# A nanobody against a DUF4082 domain-containing protein

The surface this nanobody covers is built mostly from loops, with a few strand residues, and mixes aromatic, aliphatic and polar side chains. It belongs to a DUF4082 domain-containing protein from Flavobacteriaceae. Every structure and outcome here is a computer prediction, and none is a laboratory measurement.

Target sequence: MKAQKLIKALLLLAIVLSSCSKKDDDIITEIPSQYPMKSLIESGYIGLQNTMVDWEFIKEVGYRFKTFKSGSITSLGIRIPNNGEYRVTLFNADTEEVLVTKYITSTSGLLSYEEIDPINIQSGVAYFVSVNTNNFYTFNDSGNTIFPVEIGDVLITNSGSSTGNNINQLMPSLGSNTYFIGMVDVKFKASN

Starting nanobody: QVQLQESGGGLVEAGGSLRLSCLGSGLTVSDYDMGWFRQAPGKEREFVASIDWGVGNTNYADSVKGRFTISRDNAKNTVYLQMSSLKPEDTAVYYCAGQKLFSPAVWGQGTQVTVSS

The predicted pose of the binder on its target:
């Protein structure tokens, strides 16, 4: 009789301790990665209104952004209508320095992200991410302003574009606050 | 009503120069990406040079870089292609084209450039 009550008490205590351990494990959270352009599309703020599959000029297209927290860019991404391999570039937007170049394969107009060696970025510093392409998705909201826009820890200040070629890796000098052209993205992970 | 008209083509000896002109009618060329393309007999049309809408950044195909210069005169609504150090391989019909978001491309009728050896 006493031994059976003691065993039941020990089993109940073991269950309670297991529950506490599970709660402690749930406290340990990773800082989630952020995908600014993907998040804007998923929220419905940005649409894929038009598909420009036969643009006659190859272009450098993308967006300028700042972050509210320091951290790193750990992947670059594209969503391009036509299958192919596309040059994606991350720039420091103030110096126009190329920080990283990655060739990313697009398939079936789906989002594709490729890992990069992490690039440290600083809060409040401007960056530009672009893709070299002659086909892209576009969006405008009947001429209304769509940038600047905040999403998570990221401020997208404007989209931008310029003509380019396979050799000239130049940061777009033209900005727009009423158009999105070219689906390109970063994976941003804020520092603790 | 929207038209692009090329002029300035012709026959030139290798090493020579030509200047092509592209006049816009019914459009403002500085609102468009403007460019030159060329097509030699039996070949696909290929990009030669472009100038961005607005600020006017320029880009060139590798085969013409350093020899050709694209420019724009907004007052005359005209885009130019200055061609120097011409080679027989530059022989083609040269087309002017313009494109603006949400609109189809506008093409000129072409002008023949023939470079003799």
């Amino acid at each position: 009789m006493k031994a059976q009550k003691l065993i039941k008490a020990l089993l109940l205590l073991a269950i309670v301790l297991s529950s506490c351990s599970k709660k402690d494990d749930d406290i340990i959270t990773e800082i989630p990665s952020q995908y600014p352009m993907k998040s804007l599309i998923e929220s419905g703020y940005i649409g894929l209104q038009n598909t420009m599959v036969d643009w006659e000029f190859i272009k450098e297209v993308g967006y300028r952004f700042k972050t509210f927290k320091s951290g790193s860019i750990t992947s670059l991404g594209i969503r391009i209508p036509n299958n192919g391999e596309y040059r994606v570039t991350l720039f420091n937007a103030d110096t126009e320095e190329v920080l990283v170049t990655k060739y990313i394969t697009s398939t079936s107009g789906l989002l594709s992200y490729e890992e990069i060696d992490p690039i440290n970025i600083q809060s409040g510093v401007a960056y530009f991410v672009s893709v070299n392409t002659n086909n892209f998705y576009t969006f405008n909201d009947s001429g209304n302003t769509i940038f600047p826009v905040e999403i998570g820890d990221v401020l997208i200040t404007n989209s931008g574009s310029s003509t380019g070629n396979n050799i000239n890796q130049l940061m777009p000098s033209l900005g727009s606050n009423t158009y999105f052209i070219g689906m390109v993205d970063v994976k941003f992970k804020a520092s603790n | 009503q929207v038209q692009l008209q090329e002029s300035g083509g012709g026959l030139v000896e290798a090493g020579g120069s030509l200047r092509l002109s592209c006049l816009g009618s019914g459009l403002t060329v500085s609102d468009y990406d403007m460019g030159w393309f060329r097509q030699a007999p039996g070949k696909e049309r290929e990009f030669v040079a472009s100038i961005d809408w607005g600020v006017g950044n320029t880009n060139y195909a590798d085969s013409v870089k350093g020899r050709f210069t694209i420019s724009r005169d907004n007052a005359k609504n005209t885009v130019y292609l200055q061609m120097s150090s011409l080679k027989p391989e530059d022989t083609a019909v040269y087309y002017c084209a313009g494109q603006k978001l949400f609109s189809p491309a506008v093409w000129g009728q072409g002008t023949q450039v023939t470079v003799s050896s």

Numbering runs sequentially along each chain, without an antibody scheme. Each round makes substitutions in the template, the best design so far.

## Round 1: p.Asn59Arg and p.Phe102Thr

Q: What follows from p.Asn59Arg in CDR2 with p.Phe102Thr in CDR3?

A: The predicted effect is strongly negative, and the template stays. Binder Asn59 only grazes the target around Thr163 to Asn165, while binder Phe102 packs against target Thr138, Asn140 and Tyr179. The variant cannot be placed reliably, so added bulk and charge or the missing ring could be responsible.

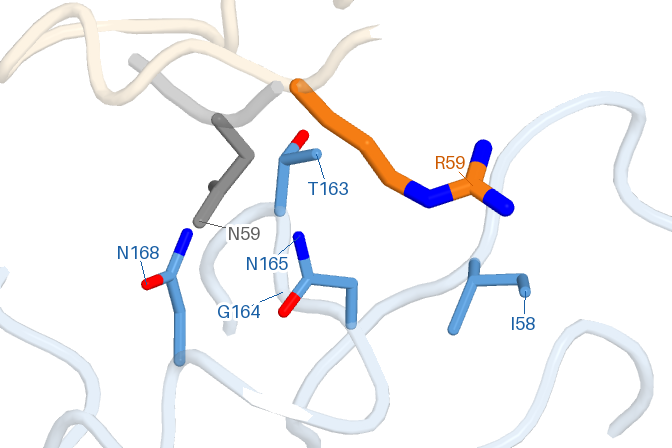
Binder p.Asn59Arg near target Thr163, Gly164 and Asn165, with the old side chain gray, the new one orange and target residues blue. Throughout, dashed lines are the polar contacts of just the one model drawn; some don't hold up in repeat predictions, and the text doesn't count them.

## Round 2: p.Asp52His and p.Ala97Leu

Q: How does the design respond to p.Asp52His in CDR2 and p.Ala97Leu in CDR3?

A: Computed binding goes up, and both enter the template. Binder Asp52 hydrogen-bonds to target Thr163; histidine packs along target Ser161 to Thr163 and hydrogen-bonds to Lys59, Ser161 and the Ser162 backbone. Binder Ala97 hardly reaches target Phe57, whereas leucine rests against it and Glu56. Binder Asp33 and Phe47 also gain contacts. Both larger side chains plausibly fill spare room, though this round cannot divide the credit.

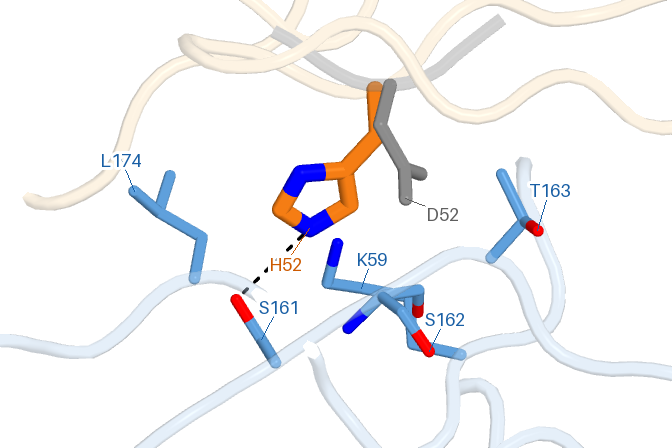
Binder p.Asp52His beside target Lys59, Ser161, Ser162 and Thr163.

## Round 3: p.Val29Ser, p.Asn57Asp and p.Leu101Ile

Q: What happens with p.Val29Ser in CDR1, p.Asn57Asp in CDR2 and p.Leu101Ile in CDR3?

A: The variant scores above the template and replaces it. Binder position 29 makes no lasting contact either way. Binder position 57 moves its hydrogen bond from target Ser173 to Thr163, and Ile101 keeps leucine's hydrophobic packing on target Trp55, Tyr179 and Ile181, though not Phe136.

Binder Asp33 shifts from target Trp55 to Gly164, binder Phe47 reaches target Asn165, and binder His52 loses its bond to target Lys59. Closer seating against the Gly164 loop may help, but no single substitution can claim the gain.

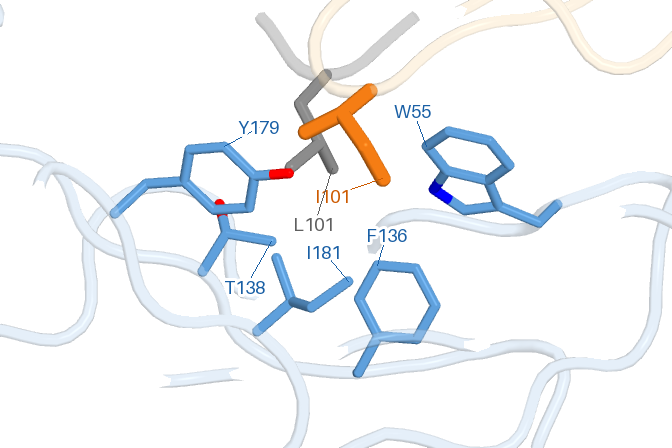
Binder p.Leu101Ile among target Trp55, Phe136, Tyr179 and Ile181.

## Round 4: p.Ser50Phe and p.Phe102Ser

Q: Suppose CDR2 gains a ring through p.Ser50Phe while CDR3 loses one through p.Phe102Ser?

A: The modelled interaction gets much weaker, so neither is kept. Phenylalanine at binder position 50 still touches target Phe57 and Gly164 but cannot make serine's hydrogen bond to the Asn165 backbone. Binder Ser102 offers a hydrogen bond to target Thr138 in place of the ring's broad packing. Binder Asp33 also loses target Gly164, suggesting that the loop sits less snugly.

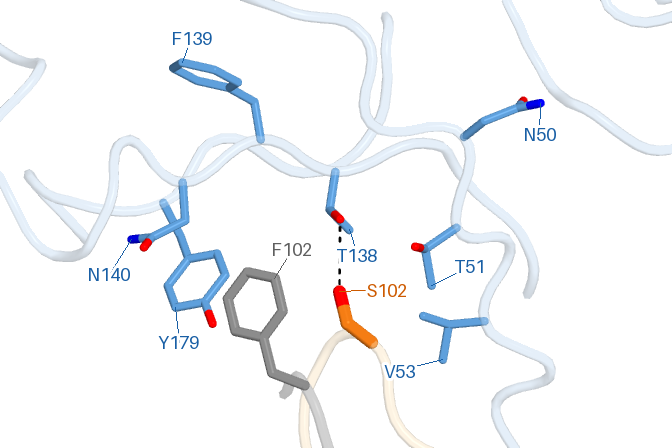
Binder p.Phe102Ser near target Thr138, Asn140 and Tyr179.

## Round 5: p.Ser50Val, p.Asn59Leu and p.Gln99Met

Q: What about hydrophobic side chains from p.Ser50Val and p.Asn59Leu in CDR2 and p.Gln99Met in CDR3?

A: Computed binding goes down sharply, and the template stands. No trustworthy binding position emerges. In the template, binder Ser50 and Asn59 hydrogen-bond to the backbone of target Asn165, and binder Gln99 to that of target Glu56. The replacements cannot donate such bonds, a likely but collective explanation.

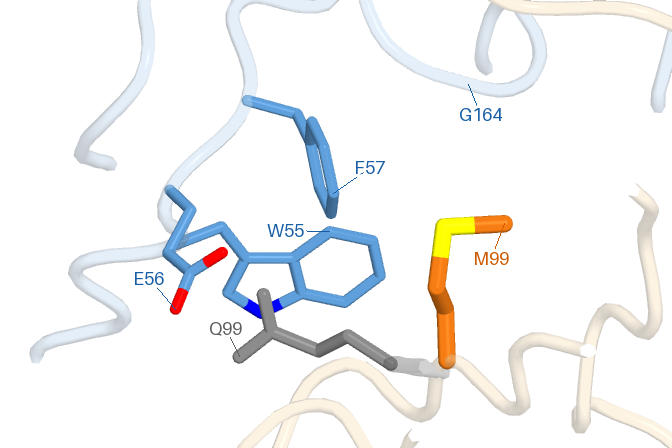
Binder p.Gln99Met beside target Trp55, Glu56 and Phe57.

## Round 6: p.Phe102His

Q: What does a different ring, p.Phe102His, do in CDR3?

A: It scores below the template and is dropped. Histidine retains packing on target Thr138 and Tyr179, adds a hydrogen bond to Thr138 and touches target Asn50, but leaves Asn140. The site seems to value the larger, nonpolar ring over an extra hydrogen bond.

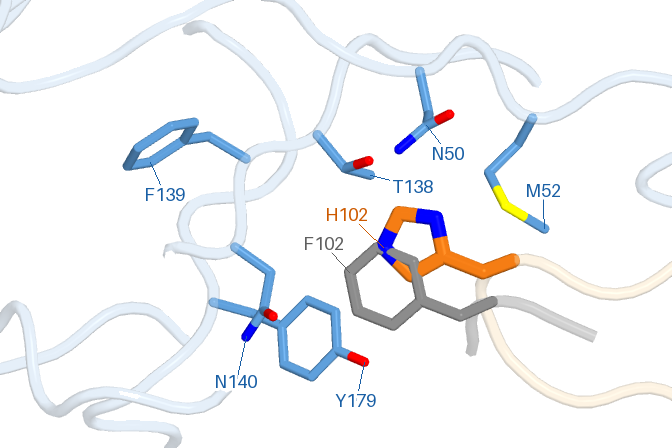
Binder p.Phe102His near target Asn50, Thr138, Asn140 and Tyr179.

## Round 7: p.Lys100Ile

Q: How does removing a CDR3 charge with p.Lys100Ile play out?

A: The predicted effect is neutral, and lysine stays. Both side chains merely brush target Trp55, so their chemistry probably has little to act on.

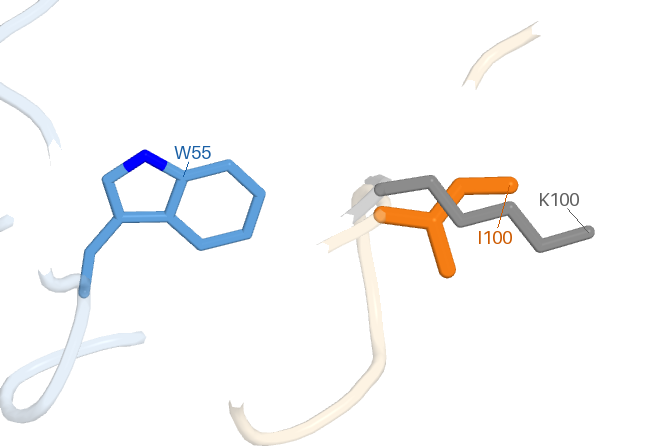
Binder p.Lys100Ile next to target Trp55.

## Round 8: p.Ile101Leu and p.Phe102Pro

Q: What comes of changing CDR3 neighbours with p.Ile101Leu and p.Phe102Pro?

A: The modelled interaction gets weaker, and the template is unchanged. Binder Leu101 keeps target Trp55 and Ile181 but exchanges Tyr179 for Phe136. Binder Pro102 holds only target Tyr179, giving up Thr138 and Asn140. Proline's shorter reach is a plausible cause, though leucine may contribute.

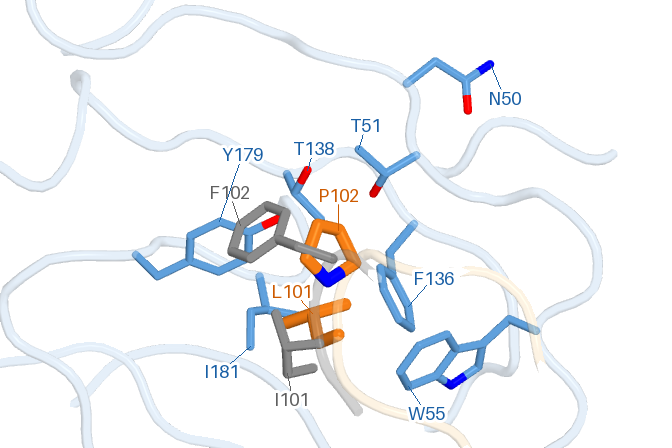
Binder p.Ile101Leu and p.Phe102Pro with target Trp55, Phe136, Thr138, Tyr179 and Ile181.

## Round 9: p.His52Asp

Q: What if p.His52Asp restores the starting residue in CDR2?

A: The variant scores far below the template, so histidine stays. Binder His52 packs against target Thr163 and Leu174; aspartate hydrogen-bonds to Thr163 but does not reach Leu174. Meanwhile, binder Asp33 loses target Gly164, and binder Ser50 loses its bond to the target Asn165 backbone.

This lone substitution shows that histidine matters in this template. It may support the neighbouring contacts, and another negative charge near binder Asp33 and Asp57 could also be unfavourable.

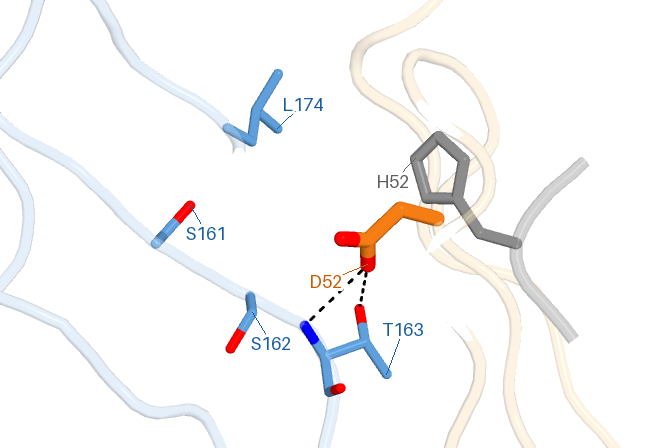
Binder p.His52Asp beside target Thr163 and Leu174.

## Round 10: p.Asp33Glu and p.Asp57Glu

Q: What results from lengthening the acids with p.Asp33Glu in CDR1 and p.Asp57Glu in CDR2?

A: The predicted effect is negative, and both aspartates remain. Binder Glu33 preserves the salt bridge to target Lys59 and the bond to the Gly164 backbone, while its packing moves from Gly164 to Thr163. Binder Glu57 keeps its bond to target Thr163 and adds one to Ser173. These contacts do not explain the decline, though longer side chains can cost more to hold still.

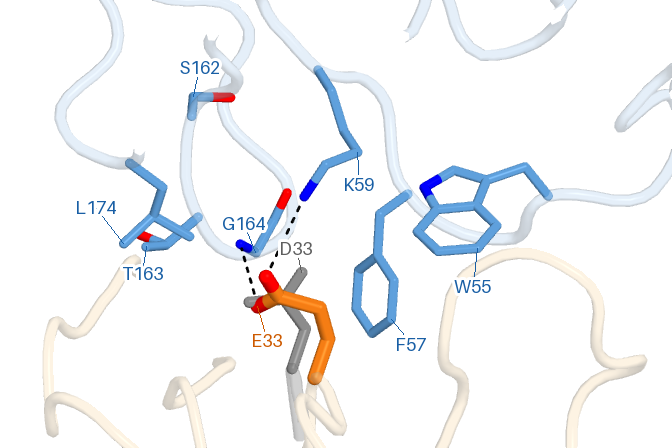
Binder p.Asp33Glu near target Phe57, Lys59, Thr163 and Gly164.

## Round 11: p.Ala105Thr

Q: Where does p.Ala105Thr in CDR3 take the design?

A: The modelled interaction gets stronger, and threonine joins the template. Alanine skims target Glu56, and threonine touches target Trp55 just as lightly, so contacts leave the gain unexplained. The branched side chain might steady CDR3.

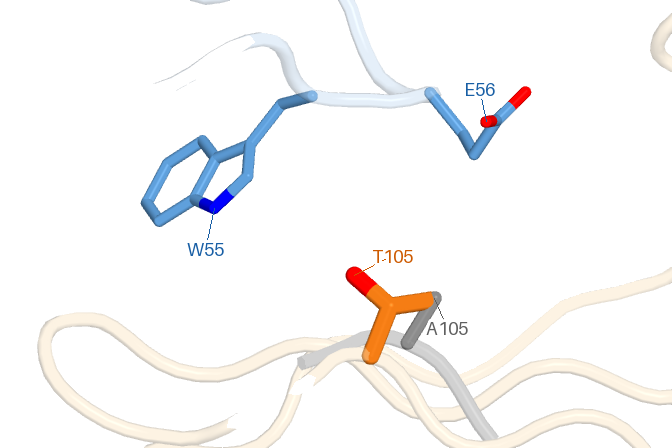
Binder p.Ala105Thr near target Trp55 and Glu56.

## Round 12: p.Asp33Ala, p.Val55Phe and p.Phe102Ser

Q: How do p.Asp33Ala in CDR1, p.Val55Phe in CDR2 and p.Phe102Ser in CDR3 fare together?

A: Computed binding goes down steeply, and all are discarded. The complex has no dependable arrangement. Alanine cannot form binder Asp33's salt bridge to target Lys59, serine lacks Phe102's ring, and bulk arrives where binder Val55 scarcely meets target Leu174. Any of these could contribute.

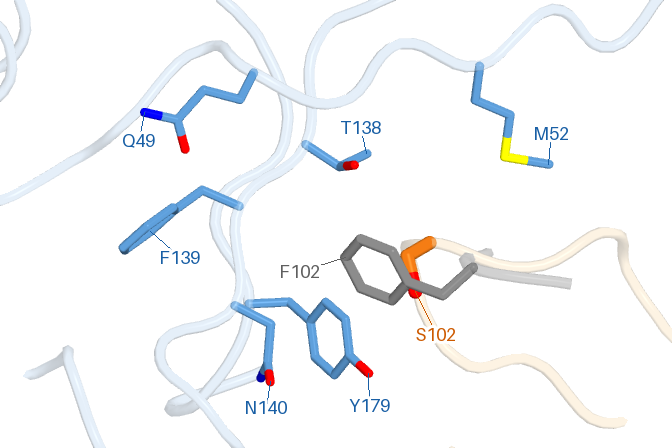
Binder p.Phe102Ser with target Gln49, Thr138, Asn140 and Tyr179.

## Round 13: p.Asp57Trp, p.Asn59Gly and p.Gln99Arg

Q: What is the effect of p.Asp57Trp and p.Asn59Gly in CDR2 with p.Gln99Arg in CDR3?

A: It is predicted to be strongly negative, leaving the template in place. The variant's placement is too uncertain to show contacts. In the template, binder Asp57, Asn59 and Gln99 hydrogen-bond to target Thr163, Asn165 and Glu56, respectively. Glycine removes a bonding side chain, while tryptophan and arginine may crowd their sites.

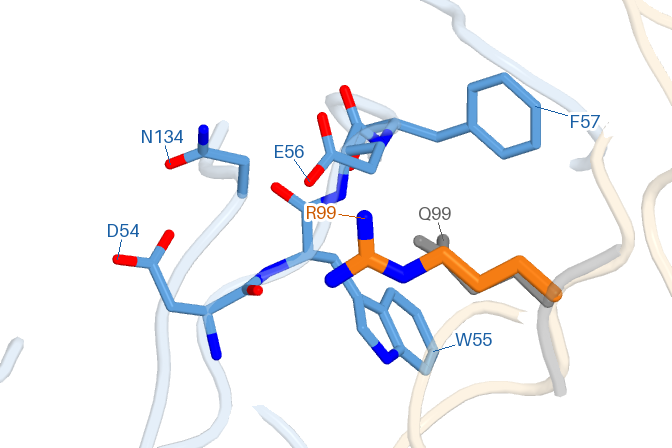
Binder p.Gln99Arg near target Trp55, Glu56 and Phe57, with the variant laid onto the template's pose.

## Round 14: p.Phe102Val

Q: How does a smaller hydrophobic side chain, p.Phe102Val, perform in CDR3?

A: It scores below the template, which keeps phenylalanine. Valine touches target Tyr179 but not Thr138 or Asn140, and binder Ile101 loses Tyr179. Hydrophobic character apparently needs enough reach to go with it.

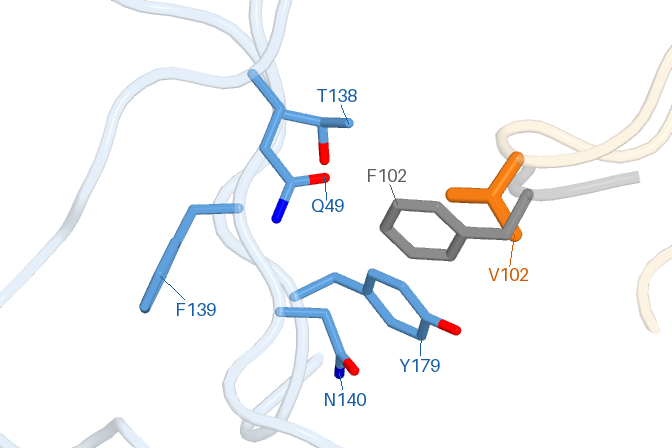
Binder p.Phe102Val near target Thr138, Asn140 and Tyr179.

## Round 15: p.Phe102Pro

Q: What does p.Phe102Pro do in CDR3 by itself?

A: Computed binding goes down, and proline is not retained. It packs on target Met52 and Tyr179 but misses Thr138 and Asn140. Binder Thr105 gains packing on target Glu56, while binder Gln99 loses its bond to that residue's backbone. Proline may therefore reshape the loop as well as shrink the contact surface.

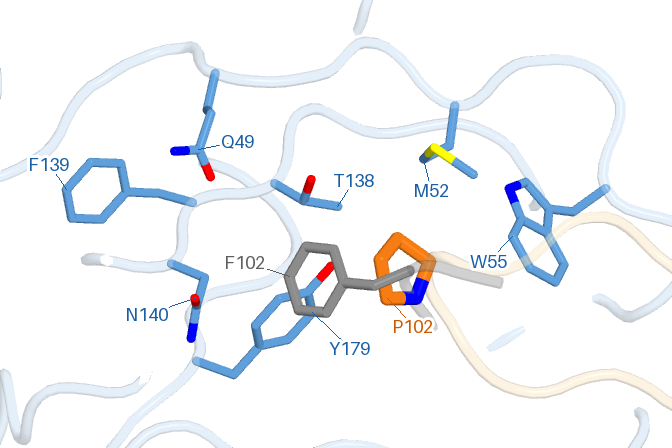
Binder p.Phe102Pro near target Met52, Thr138, Asn140 and Tyr179.

## The resulting design

The best design comes from round 11 and carries p.Val29Ser, p.Asp52His, p.Asn57Asp, p.Ala97Leu, p.Leu101Ile and p.Ala105Thr. It scores far above the start, with a confidently predicted interface.

Final sequence: QVQLQESGGGLVEAGGSLRLSCLGSGLTSSDYDMGWFRQAPGKEREFVASIHWGVGDTNYADSVKGRFTISRDNAKNTVYLQMSSLKPEDTAVYYCLGQKIFSPTVWGQGTQVTVSS

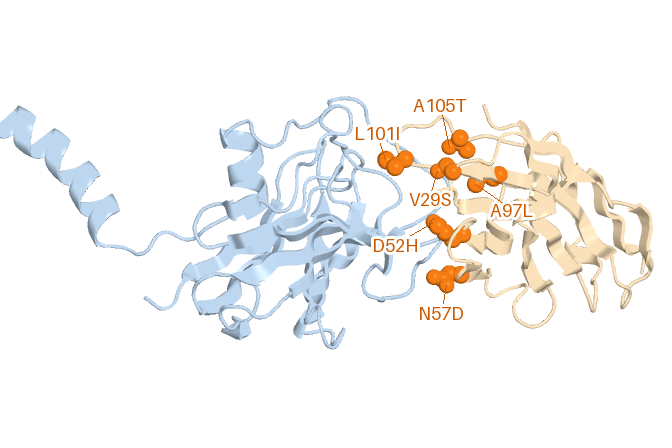
The whole final complex, with the target pale blue, the binder pale orange and side chains that differ from the start as orange spheres.

## What this target wants from a binder

The predictions favor hydrophobic packing around the target's aromatic residues. Binder Phe37, Phe47 and Leu97 gather on target Phe57, with binder Trp107 against neighbouring Glu56. Binder Ile101 meets target Trp55, Phe136, Tyr179 and Ile181, regaining Phe136 in the final model. Binder position 102 prefers phenylalanine, spanning target Thr138, Asn140 and Tyr179.

Along the target's Thr163 to Asn165 loop, the predictions favor histidine at binder position 52 and compact polar side chains at 33, 50, 57 and 59. Binder Asp33 also pairs with target Lys59, and binder Gln99 bonds to the target Glu56 backbone. Apart from histidine, these polar preferences rest on combined substitutions. Threonine at binder position 105 helps for unclear reasons.

The changes to avoid, as modelled, are smaller or more polar residues at binder position 102, aspartate at 52, lengthening the acids at 33 and 57 together, and replacing several hydrogen-bonding side chains at once.